Biochemist: Which surface of TsaE, the tRNA threonylcarbamoyladenosine biosynthesis protein from Pseudomonadota, does this 72-residue minibinder cover?

The target is: MNVFLADEAETLAFAGRFFAERVRPGWVVYLHGQLGAGKTTFVRGCLRATGYQGIVKSPTYTLVEEYRLDNGLTLYHFDLYRLNDSSELEWMGIRDYFRPDSIAFIEWPERGAGLLPAPDAEVALKPQGQGRVIGLTEASSTTAD

The starting binder is: NIEEEVEKAYRELMEELKIFMELSKDPEEHKAIYKYVRDKIRKAKESDDEEVVKKAQEKLIEEVRELIKQLQ

Structural biologist: Its first two helices cover the target's Y61 to L63 loop and a largely helical stretch carrying E88, W91, M92 and D96. All structures and binding outcomes here are computed, with no experiment behind them. Each trial edits the best design so far, the template.

Biochemist: What does N1->S do to the binder?

Structural biologist: It is predicted to be tolerated, without gain, so the template stays. Neither residue at this terminal position keeps contact with the target.

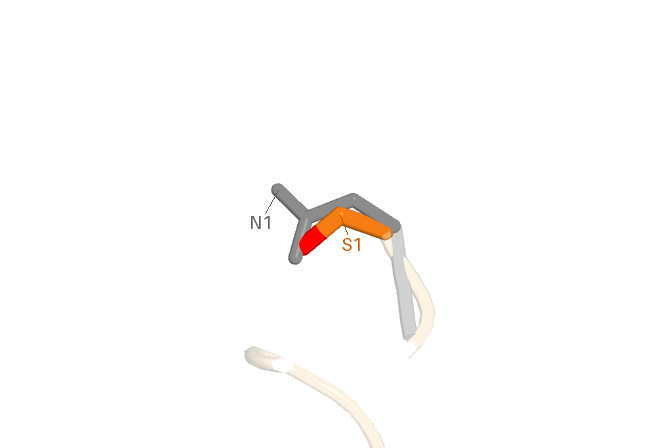
N1->S, with the old binder overlaid on the new pose, old side chain gray, new orange, and target residues (blue in other close-ups) too distant to draw. The close-ups each come from a single predicted structure, whose polar contacts are dashed; the description keeps to bonds found in a majority of the models.

Biochemist: And K31->R, in helix 2?

Structural biologist: It scores level with the template and is not kept. Arginine retains the backbone hydrogen bond to target W91 and packing on M92, but loses the G93 contact and D96 salt bridge, suggesting those two are dispensable.

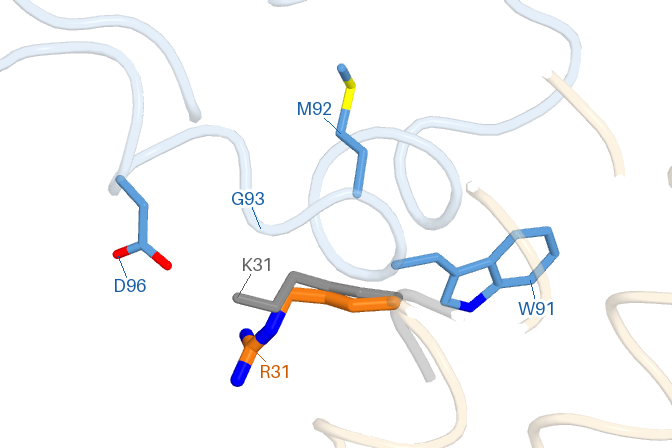
K31->R beside target W91, M92, G93 and D96.

Biochemist: What about K18->R, in helix 1?

Structural biologist: Predicted binding is about the same, so lysine stays. Both long, positive side chains lie against target W91.

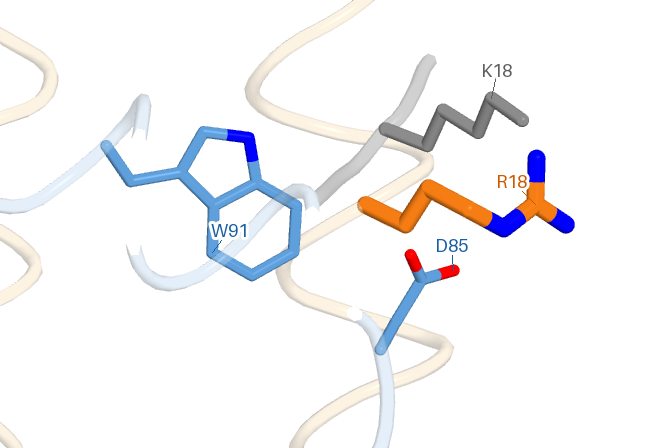
K18->R near target D85 and W91.

Biochemist: How does Q57->M fare, in helix 3?

Structural biologist: It is predicted to strengthen binding greatly and becomes the template. Glutamine has no lasting target contact, whereas methionine meets target Y61, plausibly because a flexible, nonpolar chain suits an aromatic ring. Binder Y10 also joins Y61 as K45 leaves it, while binder I41 reaches target T62 and binder R42 hydrogen-bonds to the target's V64 backbone.

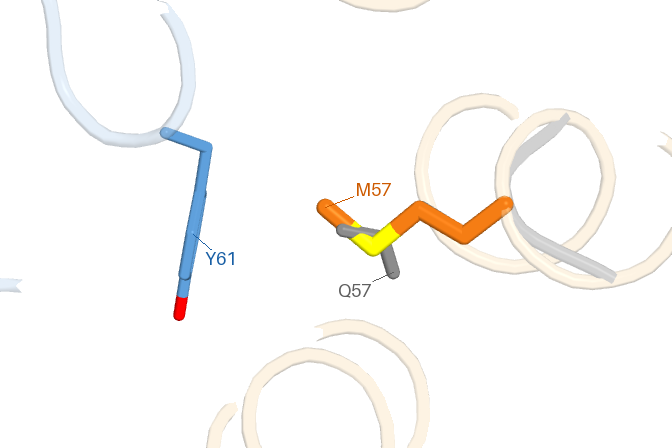
Q57->M beside target Y61, with the old binder overlaid on the new pose.

Biochemist: What happens with Y10->Q?

Structural biologist: It scores below the template and is dropped. Glutamine still touches target Y61, but hydrogen-bonds to N84 instead of E88. Tyrosine's ring and reach may fit this helix 1 site better.

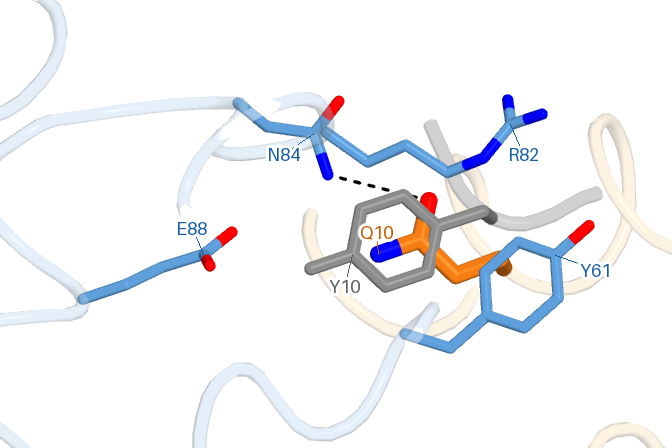
Y10->Q among target Y61, R82, N84 and E88.

Biochemist: And K31->D?

Structural biologist: It is predicted to be severely damaging, so lysine remains. Aspartate only grazes target W91 and M92, giving up lysine's backbone hydrogen bond, packing and salt bridge, and binder Y34 loses its hydrogen bond to target E88. Aspartate is probably too short, and target D96 may repel it.

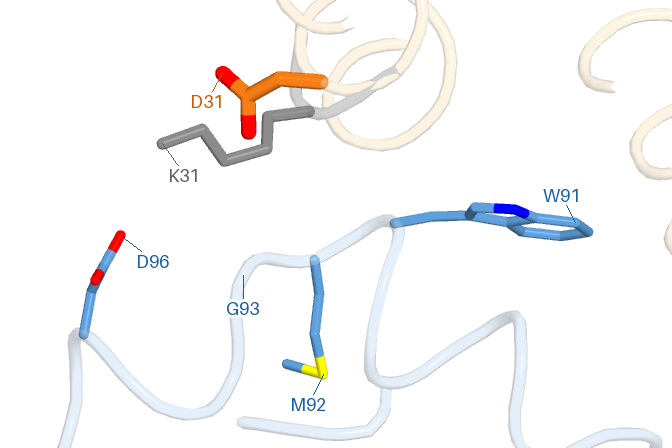
K31->D near target W91, M92, G93 and D96.

Biochemist: How about K18->I?

Structural biologist: That design is less likely to bind, by the model, and is set aside. In this template, lysine forms a salt bridge with target D85. Isoleucine touches D85 and W91 but cannot pair charges, a likely cost. Binder K31 also slips off target M92.

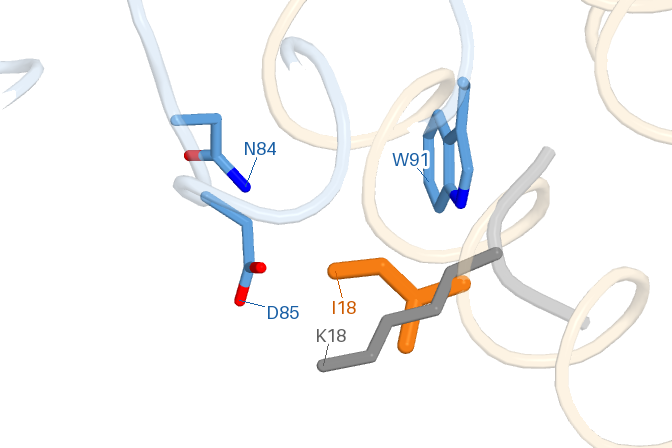
K18->I beside target N84, D85 and W91.

Biochemist: What does M57->L give?

Structural biologist: It is predicted to weaken binding, so methionine stays. Leucine does not hold the contact with target Y61, suggesting that reach matters as well as nonpolar character.

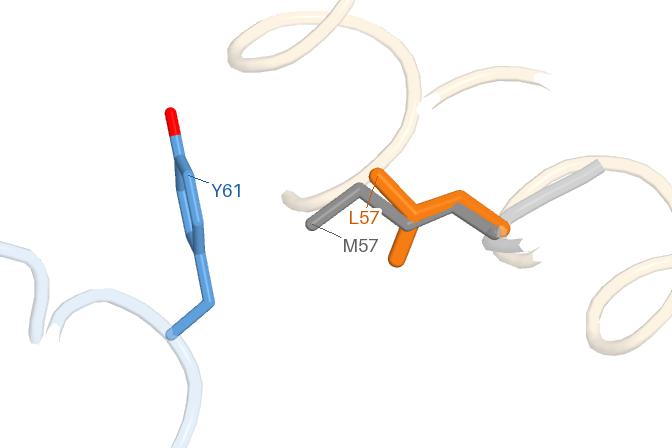
M57->L with target Y61.

Biochemist: And E7->L, in helix 1?

Structural biologist: It scores about even, leaving the template alone. Leucine still rests against target R82 without glutamate's salt bridge, so packing may suffice there.

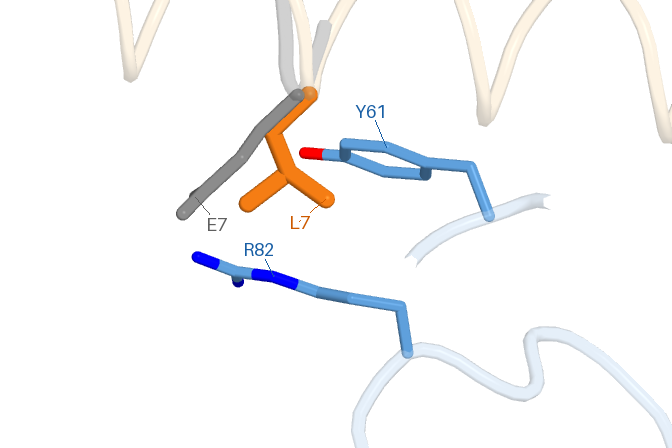
E7->L near target Y61 and R82.

Biochemist: What about K31->I?

Structural biologist: It is predicted to destabilize the complex and is not adopted. Lysine's contacts give way to a faint brush with target W91 and G93. A branched chain seems unable to reach target M92 as lysine and arginine do.

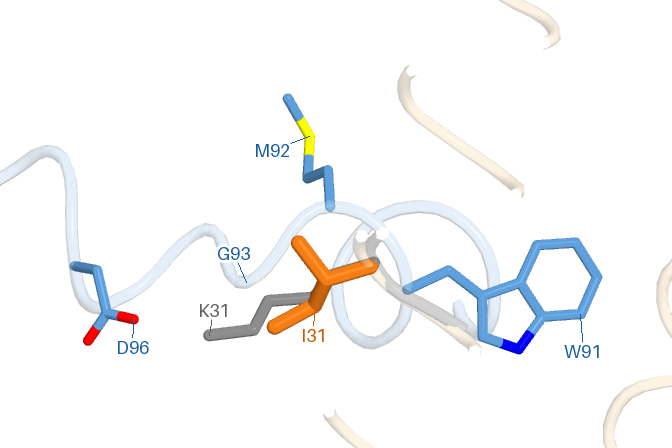
K31->I with target W91, M92, G93 and D96.

Biochemist: How does E7->G + R38->L compare?

Structural biologist: The pair scores below the template, and neither is kept. Glycine abandons target R82 and only skims Y61. In helix 2, leucine retains arginine's contact with target T62 and adds L63. Lost packing or glycine's poor helix propensity could be responsible, but the edits are not separated.

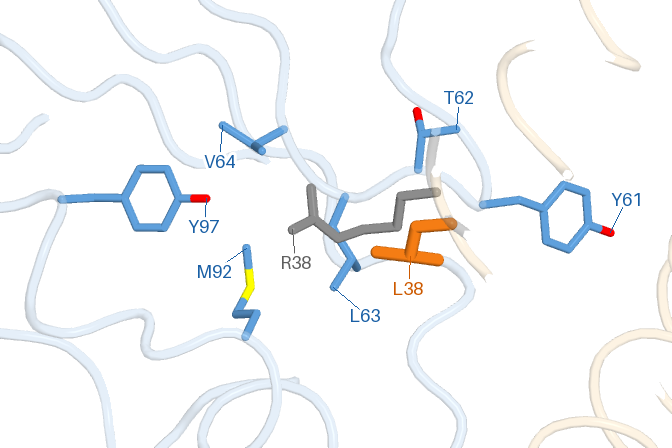
R38->L amid target Y61, T62, L63, V64, M92 and Y97.

Biochemist: And E7->D + R11->Y?

Structural biologist: Together they are predicted to be advantageous, and both enter the template. Aspartate keeps the salt bridge to target R82 and now touches and hydrogen-bonds to Y61. One helical turn along, tyrosine lies against target R82 and N84, where arginine hardly reaches N84. Binder M14 loses its own contact with N84. Either edit, or both, could supply the gain.

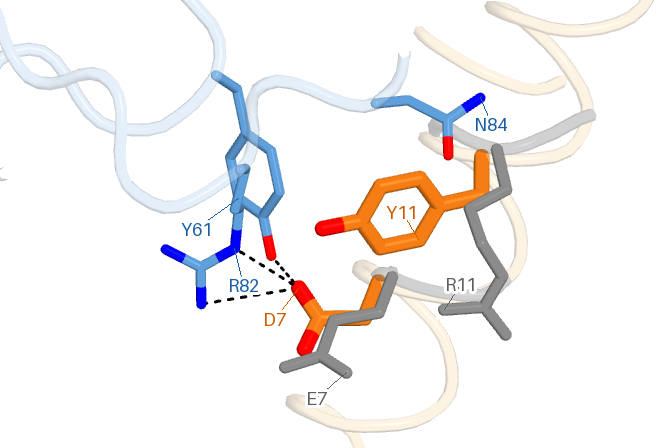
E7->D + R11->Y beside target Y61, R82 and N84.

Biochemist: What does E3->A do?

Structural biologist: It is predicted to be neutral, so glutamate stays. Either residue, early in helix 1, merely brushes target Y61.

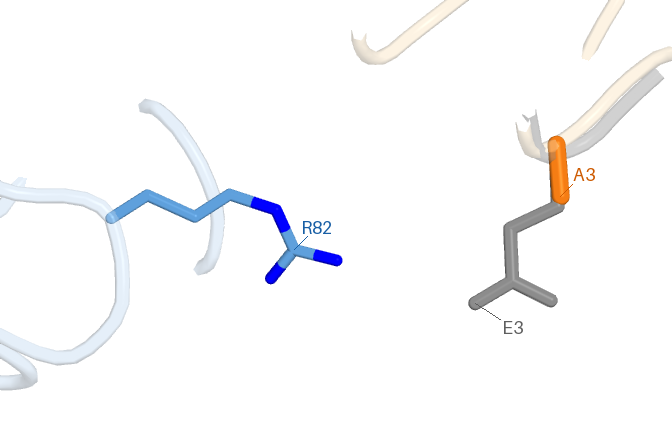
E3->A with target R82.

Biochemist: And Y34->F, in helix 2?

Structural biologist: It is predicted to stabilize the complex and is carried forward. The ring still nestles among target L63, E88, W91 and M92, without the hydrogen bond to E88, and binder R38 gains contact with L63. In this mostly nonpolar patch, burying a hydroxyl may cost more than its bond repays.

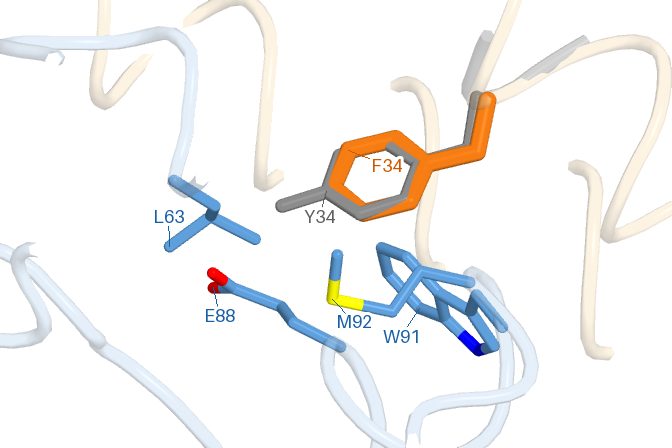
Y34->F among target L63, E88, W91 and M92.

Biochemist: What comes of Y10->A + Y11->R?

Structural biologist: That design is far less likely to bind, by the model, so both tyrosines stay. Alanine still touches target Y61, but arginine barely reaches N84, losing tyrosine's packing on target R82 and N84 and its hydrogen bond to the R82 backbone. Binder R38 and R42 also lose packing on the target loop. Removing both rings probably leaves a looser fit, though their shares are unknown.

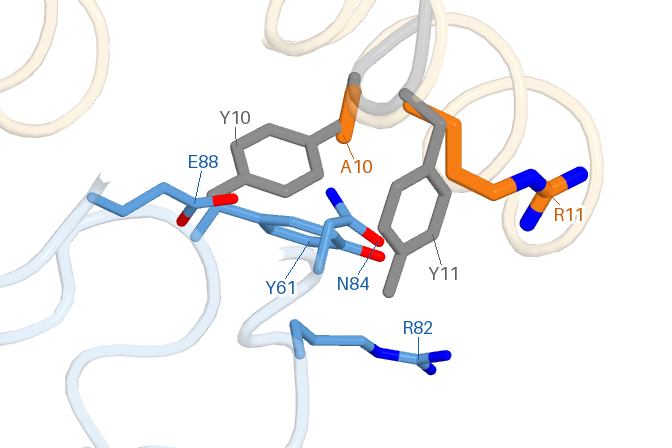
Y10->A + Y11->R near target Y61, R82, N84 and E88.

Biochemist: How about K45->R, in helix 2?

Structural biologist: It scores alongside the template, which stands. The hydrogen bond moves from the target's T60 backbone to that of S58, and arginine leans on T60. Its charge approaches target K57, perhaps cancelling any benefit.

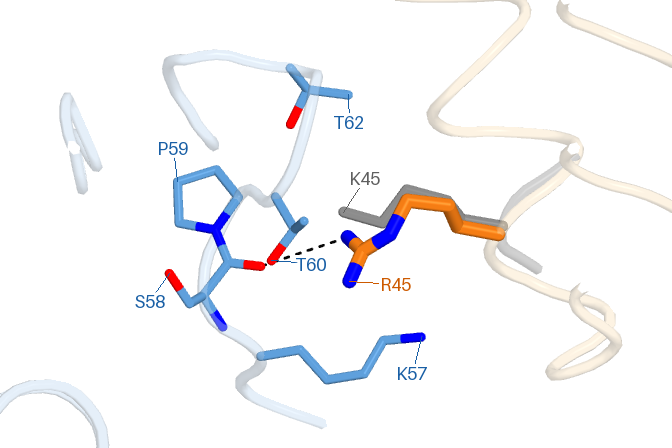
K45->R beside target K57, S58, P59, T60 and T62.

Biochemist: And F34->W?

Structural biologist: It is predicted to be damaging, so phenylalanine remains. Tryptophan keeps target L63, W91 and M92 but loses E88. Binder R38 comes off target L63 and M92, and binder R42 off target T62, as though the larger ring crowds the site.

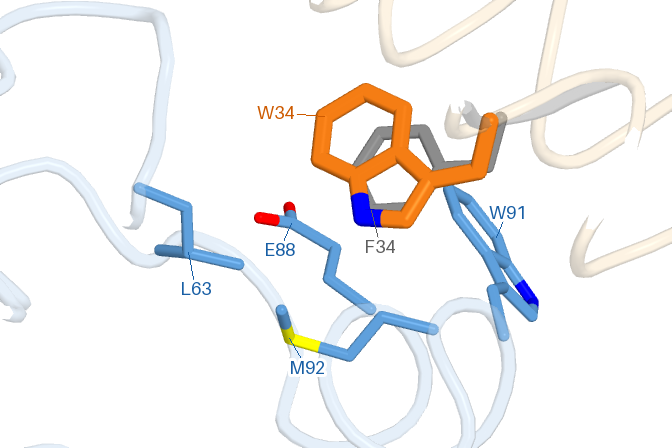
F34->W among target L63, E88, W91 and M92.

Biochemist: What does K31->Q do?

Structural biologist: It is predicted to be tolerated, without replacing the template. Glutamine loses the hydrogen bond to target W91 and the D96 salt bridge, yet still lies against M92. Lysine, arginine and glutamine share that packing while aspartate and isoleucine lack it, so reach appears more important than positive charge.

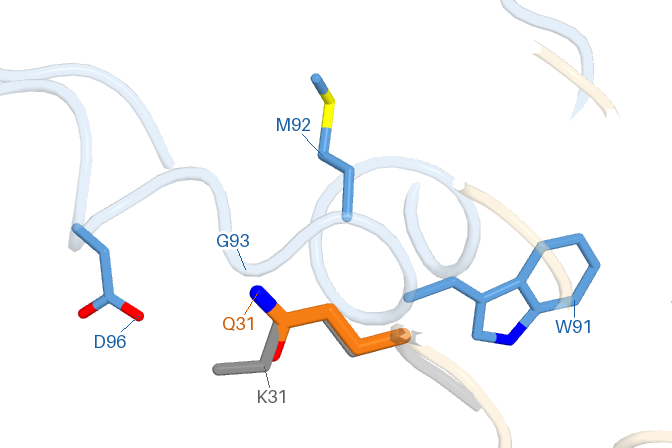
K31->Q near target W91, M92, G93 and D96.

Biochemist: And V6->L, in helix 1?

Structural biologist: Modelled binding is essentially unchanged, and valine stays. Both side chains sit against target Y61. Binder I41 gains contact with that ring too, with no evident benefit.

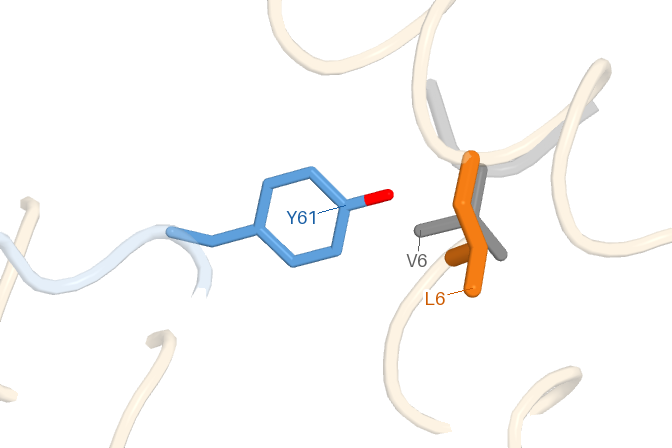
V6->L beside target Y61.

Biochemist: Which design is best overall?

Structural biologist: The one carrying E7->D + R11->Y + Y34->F + Q57->M. It scores far above the start, and its interface is predicted with confidence.

Its sequence is: NIEEEVDKAYYELMEELKIFMELSKDPEEHKAIFKYVRDKIRKAKESDDEEVVKKAMEKLIEEVRELIKQLQ

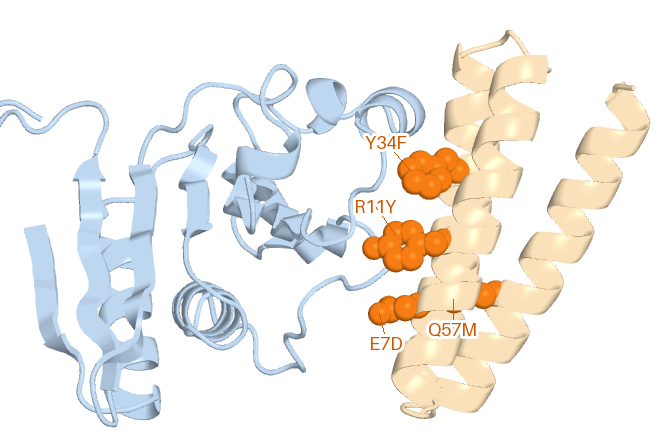
The whole final complex, target pale blue and binder pale orange, with side chains that differ from the start as orange spheres.

Biochemist: So what does this target want from a binder?

Structural biologist: The predictions favor close packing around two target aromatics. Y61 is surrounded by binder V6, D7, Y10 and M57, with methionine preferred at 57 and tyrosine at 10. W91 is covered by binder L17, K18, M21, H30 and F34, with phenylalanine preferred at 34.

Around these patches, they favor binder D7 and Y11 together against target R82, a positive residue at binder position 18 near target D85, and a long chain at binder position 31 that reaches target M92. Binder R38, I41, R42 and K45 line the target from T60 to E65.

They argue against aspartate or isoleucine at binder position 31, isoleucine at 18, tryptophan at 34, leucine or glutamine at 57, glutamine at 10, glycine at 7 combined with leucine at 38, and stripping both rings from positions 10 and 11.